Changes to a minibinder against an immunity protein 30 domain-containing protein

The target was an immunity protein 30 domain-containing protein from Prevotellaceae.

Target sequence: MRTVHLERENENQSLIAINKDDEVEDSFCYKLFELGEFDVAKIQELVSYVSLNVLNNNEKNVLKWIIQGVNSCFAYHKDANDYYVIKNYSKKIEDKWGMEWEVVLNAALV

Starting binder sequence: DLAALAAEIRREYSENPEIREIAERALERFLKEVEGSGASREELIRRFRSILRMYLKFRMSPEEYERLQQ

A model of the two together, with the target as the first chain:
Amino acid sequence: MRTVHLERENENQSLIAINKDDEVEDSFCYKLFELGEFDVAKIQELVSYVSLNVLNNNEKNVLKWIIQGVNSCFAYHKDANDYYVIKNYSKKIEDKWGMEWEVVLNAALV
Amino acid sequence: DLAALAAEIRREYSENPEIREIAERALERFLKEVEGSGASREELIRRFRSILRMYLKFRMSPEEYERLQQ
């Protein structure tokens, strides 16, 4: 497993872009998509990053993918016929996503 | 029979080079997860489809994934 957190804040280690790298097994997206674990600390880091930085086009494309992916995971979790579950799901987490985190992330795409 | 199901699944994606390698990795994970489960064939297919979907979404661009959904 490759971890990127030891190289954090280097220009080639975007906190957004690492989420698309399937060799990074501790990213927010890997944990959510592959392991069914919603890592609150990691989504808070992403929200802080987009609030403090101007995103390039690649980062915006990956961020859009992240937002769509998270929304899909909540939908899959609620589908009784779907195998996918968010192991630590709570309504509080989903409400905070829709009312706070998703709003900030979408604002960075404008 | 799990082995027969796996062979059928491999046959389905063997002619789609765009997803073949990703689908094989998803199948390997699927087989480990359902070994000894006793689930019906229908339930096993639903489980595989769910795992495959997540593997494809993570490893394909949004545009490639959307095109595949058509």
């Amino acid at each position: 497993m490759r971890t990127v957190h030891l190289e954090r804040e280097n220009e080639n280690q975007s906190l957004i872009a690492i989420n698309k790298d399937d060799e990074v097994e501790d990213s927010f997206c890997y944990k959510l998509f592959e392991l069914g674990e919603f890592d609150v600390a990691k989504i808070q880091e992403l929200v802080s990053y987009v609030s403090l930085n101007v995103l390039n086009n690649n980062e915006k494309n990956v961020l859009k993918w992240i937002i769509q992916g998270v929304n899909s995971c909540f939908a899959y979790h609620k589908d009784a016929n779907d195998y996918y579950v968010i192991k630590n799901y709570s309504k509080k987490i989903e409400d905070k996503w829709g009312m706070e985190w998703e709003v900030v992330l979408n604002a960075a795409l404008v | 029979d799990l082995a027969a199901l796996a062979a059928e699944i491999r046959r389905e994606y063997s002619e789609n080079p765009e997803i073949r390698e990703i689908a094989e990795r998803a199948l390997e994970r699927f087989l480990k997860e359902v070994e000894g489960s006793g689930a019906s064939r229908e339930e096993l297919i639903r489980r595989f489809r769910s795992i495959l979907r997540m593997y494809l979404k993570f490893r394909m661009s949004p545009e490639e994934y959307e095109r595949l959904q058509q």

None of these binders was made or assayed; all structures and binding effects were predicted.

Round 1. The verdict on the binder change Y55W was reduced predicted binding, so the starting design remained the baseline. Tyr55, on the binder's third helix, had only grazed target Glu34, and with tryptophan there the complex could not be modelled reliably. The larger ring may have been hard to accommodate, although so slight an original contact did little to explain the loss.

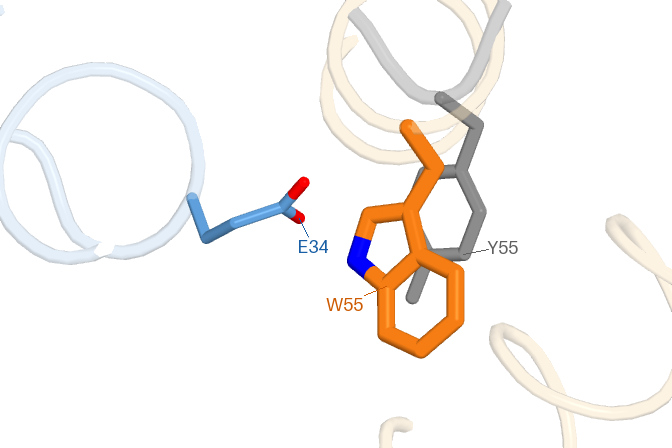
Y55W beside target Glu34, with the old side chain in gray, the new one in orange and the target in blue. Only one of the repeated predictions is pictured each time, with dashes for its possible hydrogen bonds; a bond that most other predictions lack is treated as absent in the text.

Round 2. R25H+E43D registered a rise in predicted affinity and became the new baseline. On the binder's second helix, Arg25 had formed a salt bridge with target Asp22, whereas His25 had no lasting partner. On the third helix the reverse occurred: Glu43 had been unengaged, and the shorter Asp43 hydrogen-bonded to target Tyr83. Binder Arg46 also settled against that tyrosine, and binder Phe58 against target Cys29. These gains may have outweighed the lost salt bridge, but neither change could be credited separately.

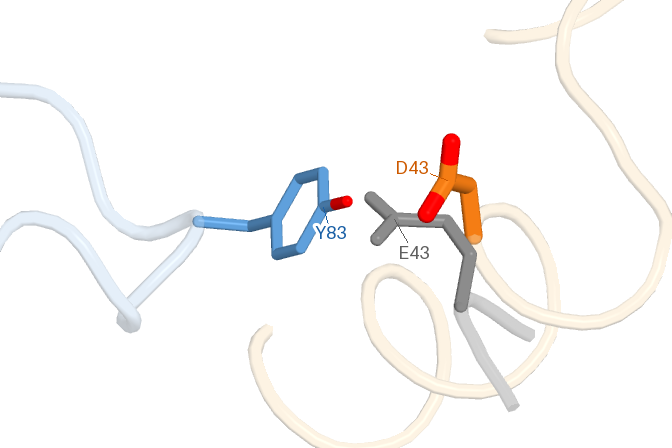
E43D beside target Tyr83.

Round 3. The change was R53V, and its predicted effect was a far looser hold on the target. Arg53, on the binder's third helix, had lain against target Tyr76 while forming a salt bridge with target Asp82. Arginine suits such a site because its long side chain can cover an aromatic ring and still deliver a positive charge. Valine offers neither the reach nor the charge, which probably accounted for the loss, though no dependable structure emerged. The baseline stood.

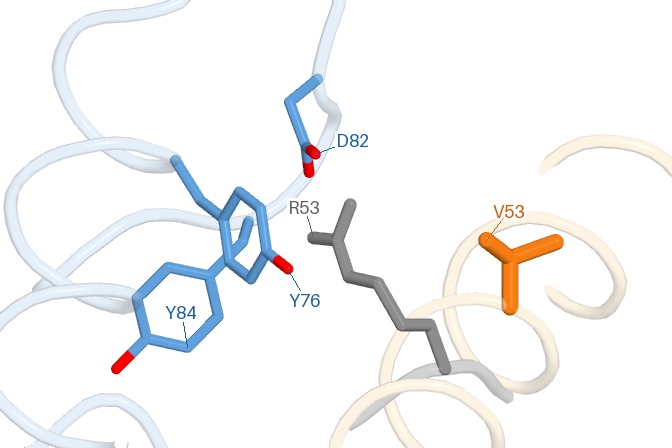
R53V with target Tyr76, Asp82 and Tyr84.

Round 4. When S50Q+M54A was introduced into the baseline, predicted binding was greatly weakened, and the pair was dropped. On the binder's third helix, Ser50 had rested on target Tyr83 and hydrogen-bonded to target Asp82 and the Tyr84 backbone. Binder Met54 had nestled among target Phe33, Tyr76 and Tyr84. The altered binder docked differently, with its Gln50 against target Trp65 and its Ala54 against target Glu34. Crowding a close polar site, vacating an aromatic pocket, or both could have displaced it.

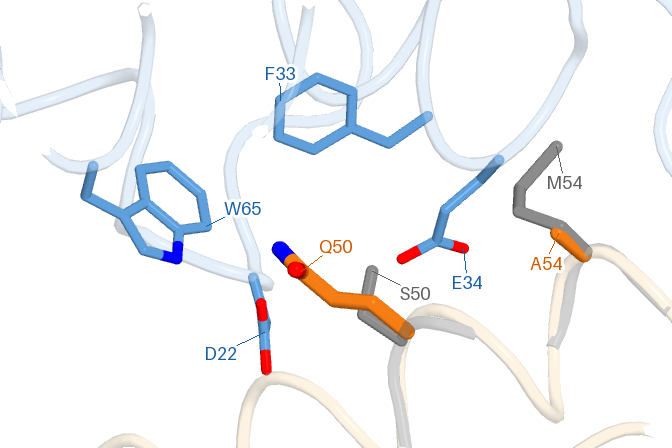
S50Q+M54A with target Asp22, Phe33, Glu34 and Trp65, the old binder superimposed on the new pose.

Round 5. Once K57Y was made, the binder was predicted to grip the target far more tightly than the baseline did. Lys57, on the binder's third helix, had leaned on target Tyr76. Tyr57 instead fitted against target Phe33, Trp65 and Gly69 and hydrogen-bonded to the backbone of the last two. A glycine leaves room on a helix surface and exposes the main chain, which plausibly suited a flat ring tipped with a hydroxyl. On the binder's second helix, His25 gained a hydrogen bond to target Glu34, while Arg29 exchanged its bond to the Glu34 backbone for a salt bridge with the side chain and also met target Leu35. K57Y was carried forward with R25H+E43D.

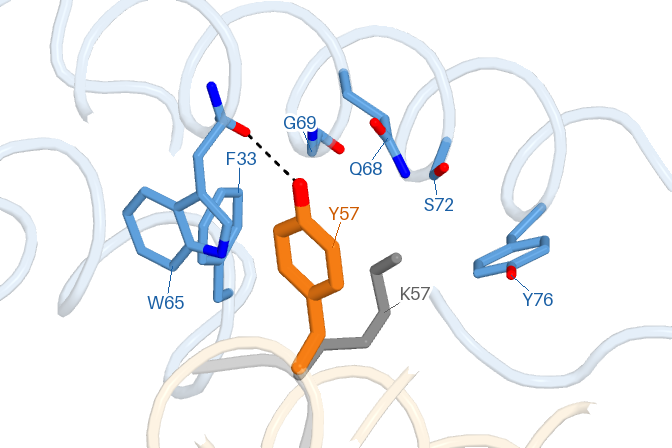
K57Y with target Phe33, Trp65, Gly69 and Tyr76.

Round 6. It seemed from the prediction that H25R+Y57L left affinity much lower, so the baseline was kept. Binder Arg25 recovered its salt bridge with target Asp22. Binder Leu57 still touched target Phe33 and bonded through its own backbone to target Trp65, but no longer reached target Gly69. Binder Arg29 lost target Tyr30 and Leu35, and a salt bridge between binder Glu33 and target Lys87 disappeared. In light of round 5, removal of the tyrosine was a likely cause, although the two changes were not separated.

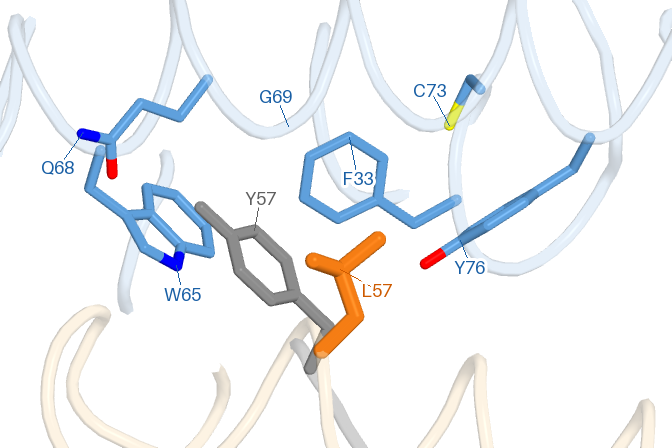
Y57L with target Phe33, Trp65, Gly69 and Cys73.

Round 7. The computed verdict on R59L was reduced binding, and the change was not retained. Arg59, at the end of the binder's third helix, had lain against target Asp22 and formed salt bridges with both it and target Glu34. Leu59 preserved the contact with Asp22 but could pair with neither carboxylate. This acidic patch therefore appeared to reward positive charge beyond simple filling of space.

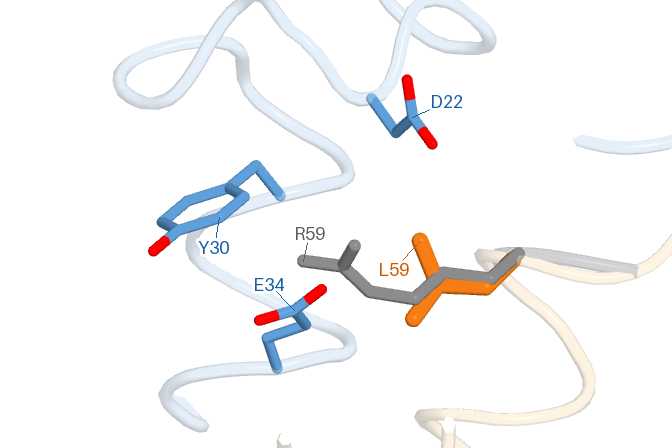
R59L with target Asp22, Tyr30 and Glu34.

Round 8. Y65N registered a steep fall in predicted affinity and was set aside. Tyr65, on the binder's fourth helix, had only brushed target Tyr76, and Asn65 made no persistent contact. That difference hardly explained so large an effect. However, binder Pro62 also lost its contacts with target Lys20 and Trp65, suggesting that the tyrosine had helped to position the fourth helix.

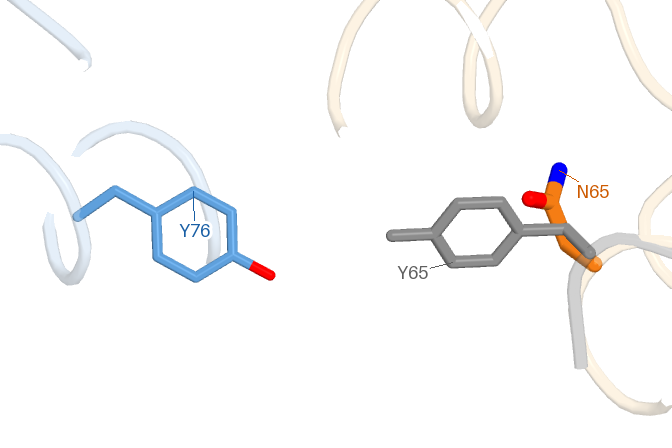
The binder change Y65N beside target Tyr76.

Round 9. The changes were Y55Q+Y65L, and the modelled hold on the target was far looser, leaving the baseline in place. In that baseline, binder Tyr55 lay against target Glu34 and hydrogen-bonded to its backbone; Gln55 still touched and bonded to the same residue. Binder Leu65, like the asparagine before it, found no stable partner. Binder His25 lost its bond to target Glu34, and binder Arg29 traded target Tyr30 and Leu35 for the Glu34 backbone. Round 8 made position 65 a plausible contributor, without excluding position 55.

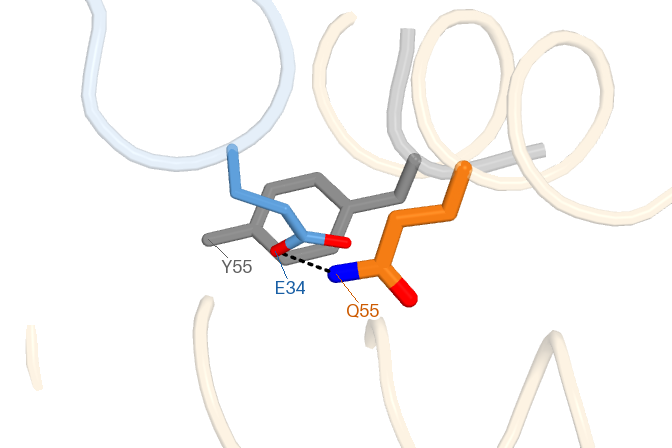
Y55Q beside target Glu34.

Round 10. When Y55S+Y57I was introduced, predicted binding was weakened, and neither change was kept. Binder Ser55 hydrogen-bonded to target Glu34 but lacked the ring that had covered it, while binder Ile57 touched only target Phe33. The links from binder His25 to target Glu34, binder Glu33 to target Lys87 and binder Ser50 to the target Tyr83 backbone also lapsed. The two smaller side chains probably left the third helix less well seated.

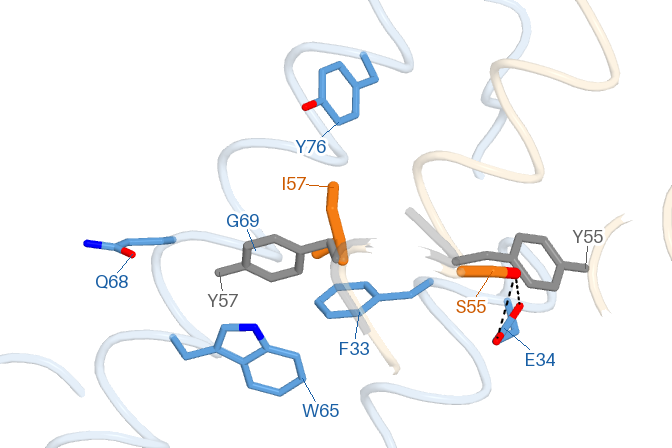
Y55S+Y57I with target Phe33, Glu34, Trp65 and Gly69.

Round 11. Once R10I+Y57Q was made, the binder was expected to grip more loosely than the baseline, which stood. Position 10, on the binder's first helix, had no lasting target contact as either arginine or isoleucine. Binder Gln57 retained target Phe33 but lost the packing and backbone bonds at target Trp65 and Gly69. Binder Met54 also parted from target Cys73, and binder His25 and Glu33 again lost their partners. A flexible amide seemed a poor substitute for the phenol ring, though an indirect effect of R10I remained possible.

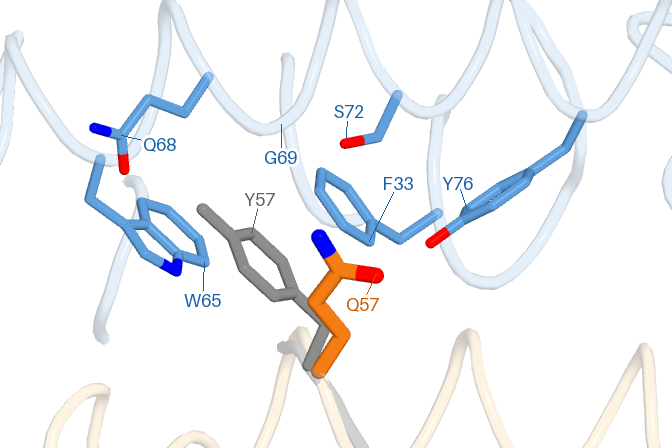
Y57Q with target Phe33, Trp65, Gly69 and Ser72.

Round 12. It appeared that F58I left predicted affinity lower, and the phenylalanine was retained. Phe58, on the binder's third helix, had been surrounded by target Asp22, Cys29, Tyr30, Phe33, Glu34 and Trp65, with its backbone bonded to target Lys20. Ile58 kept all of these except Asp22. Hydrophobic character alone was apparently insufficient; isoleucine branches close to the backbone and may have fitted the pocket less fully.

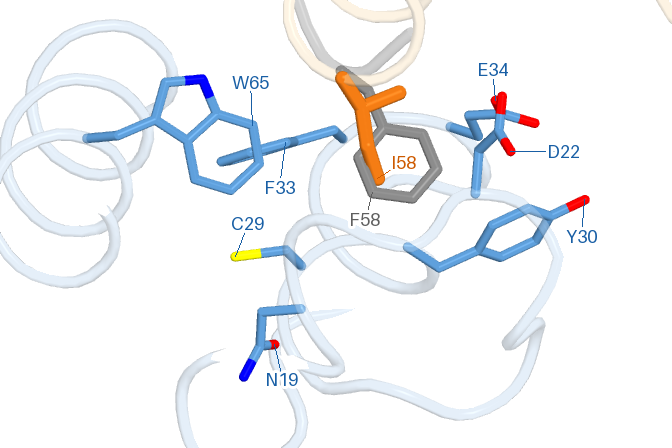
F58I with target Asp22, Cys29, Tyr30, Phe33, Glu34 and Trp65.

Round 13. The verdict on Y57M+F58G was sharply reduced predicted binding, and the pair was discarded. The binder's adjacent rings, Tyr57 and Phe58, had both pressed on target Phe33 and Trp65, and without them it could not be placed with confidence. Methionine lacks the tyrosine hydroxyl, while glycine leaves a pocket empty and tends to destabilize a helix. Any of these effects could have contributed.

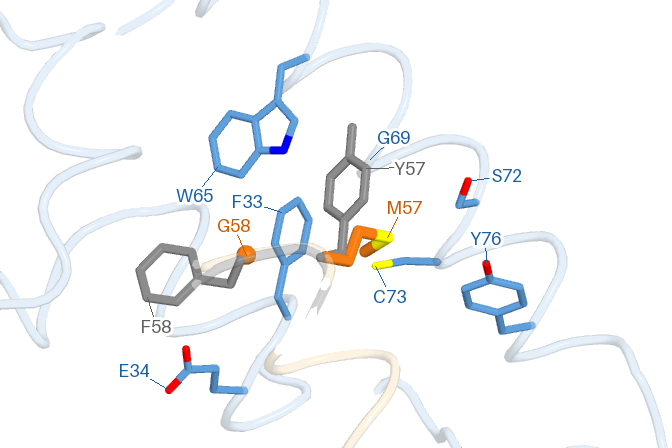
Y57M+F58G with target Phe33, Glu34, Trp65 and Gly69.

Round 14. Y55D+Y57V registered a large drop in computed affinity and was not adopted. No reliable complex was obtained, so the explanation rested on the old contacts. Binder Asp55 brought a negative charge to a position that had adjoined target Glu34, possibly causing repulsion. Binder Val57 was presumably too short to span target Phe33, Trp65 and Gly69 as the tyrosine had done.

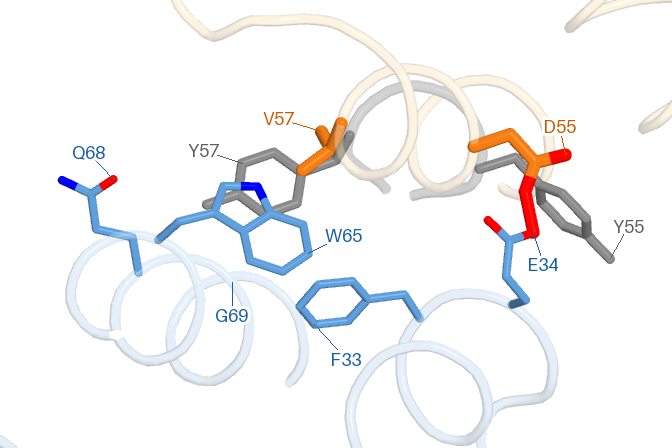
Y55D+Y57V with target Phe33, Glu34, Trp65 and Gly69.

Round 15. The changes were R47V+Y57Q, and the predicted hold was much looser, so the baseline remained. Arg47, on the binder's third helix, had lain against target Tyr83, apart from the site where binder Tyr57 met target Trp65 and Gly69. The variant had no well-defined bound arrangement. Because Y57Q had accompanied a smaller loss in round 11, shortening Arg47 may have added to the damage by weakening a second part of the interface.

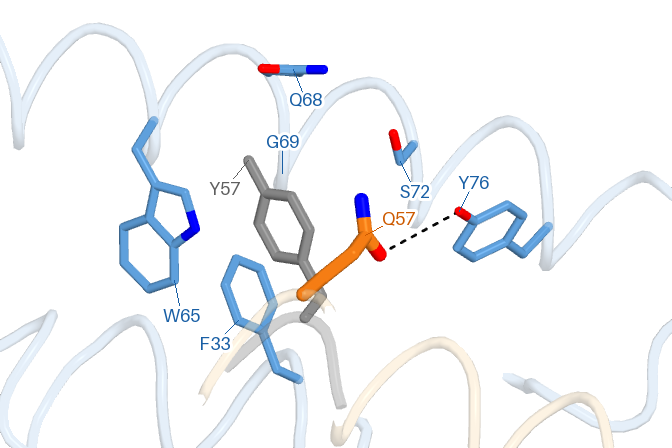
Y57Q with target Phe33, Trp65, Gly69 and Tyr76.

Round 16. When E18A+F58L was introduced, predicted binding was left essentially unchanged, and the baseline was not replaced. Position 18, on the binder's second helix, had no regular contact before or after. Binder Leu58 reproduced every contact of Phe58, including target Asp22, although the salt bridge from binder Glu33 to target Lys87 was lost. The contrast with round 12 suggested that shape mattered more here than aromaticity, since leucine, like phenylalanine, branches one carbon farther out than isoleucine. A compensating effect of E18A could not be excluded.

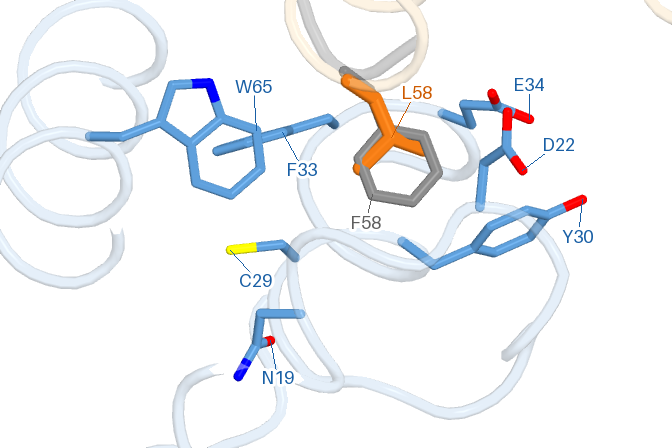
F58L with target Asp22, Cys29, Tyr30, Phe33, Glu34 and Trp65.

Round 17. Once R53M+Y57I was made, the binder was predicted to grip far more loosely, and the pair was rejected. Its position on the target was too uncertain to assign new contacts. Binder Met53 had much of the length that had covered target Tyr76, but no charge for target Asp82, and binder Ile57 had no hydroxyl for the backbone of target Trp65 and Gly69. The loss exceeded that of round 10, which also included Y57I, and agreed with round 3 in suggesting a need for Arg53.

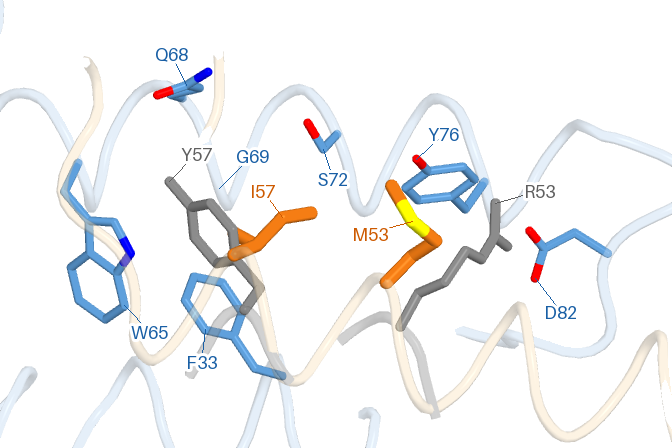
R53M+Y57I with target Phe33, Trp65, Gly69, Tyr76 and Asp82.

Round 18. It seemed that Y57A+R59K left computed affinity far lower, and the baseline was kept. No trustworthy structure resulted. Binder Ala57 offered only a methyl group where the ring had met target Phe33, Trp65 and Gly69. Binder Lys59 kept a positive charge, but might have bridged target Asp22 and Glu34 less well than arginine's broad guanidinium group. Since the tyrosine was removed at the same time, the adequacy of lysine remained unresolved.

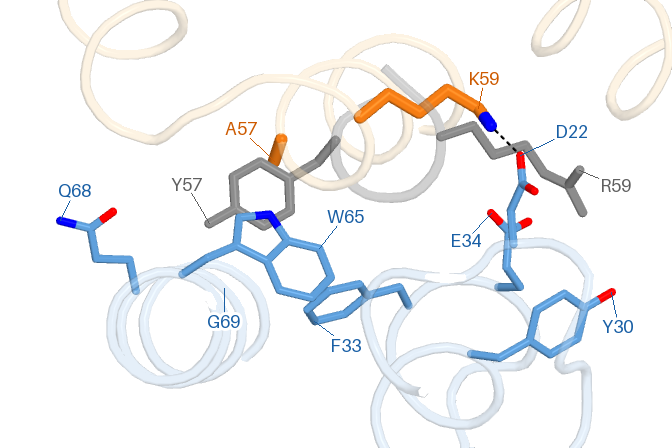
Y57A+R59K with target Asp22, Phe33, Glu34, Trp65 and Gly69.

The best design overall was that of round 5, carrying R25H+E43D+K57Y. It was predicted to bind far better than the starting design, and its interface was modelled with confidence.

Final binder sequence: DLAALAAEIRREYSENPEIREIAEHALERFLKEVEGSGASREDLIRRFRSILRMYLYFRMSPEEYERLQQ

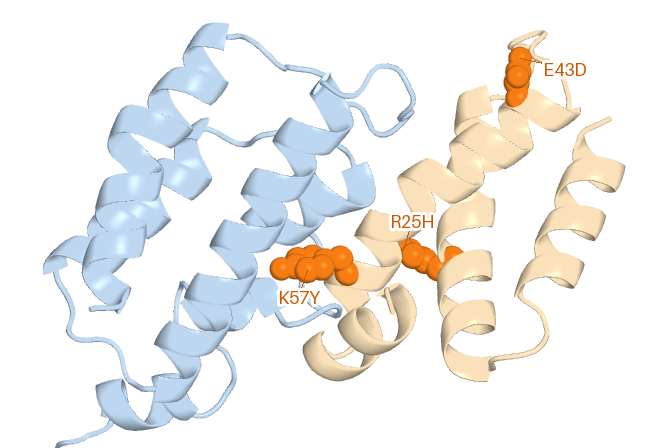
The whole final complex, with the target in pale blue, the binder in pale orange and the side chains changed by R25H+E43D+K57Y as orange spheres.

The predictions favored a binder whose third helix carried a hydrophobic center flanked by positive charges. The clearest preference was for tyrosine at binder position 57, where it could both cover target Phe33, Trp65 and Gly69 and bond to the target backbone. Position 58 suited phenylalanine, and apparently leucine, in the pocket around target Tyr30 and Phe33. Arginine was favored at position 53, facing target Tyr76 and Asp82, and at position 59, facing target Asp22 and Glu34. A small polar Ser50, a long nonpolar Met54 and Arg47 completed the binder's contact with the target loop around Tyr83 and Tyr84, although these were changed only in pairs.

At the edge of the interface, the favored binder engaged target Glu34 through His25, Arg29 and Tyr55, and kept its own Tyr65, possibly as a structural support. It also carried Asp43, though the bond to target Tyr83 did not persist in the final model. The predictions argued against replacing the binder's tyrosines at 55, 57 or 65, removing the charge at 53 or 59, and placing isoleucine or, probably, glycine at 58.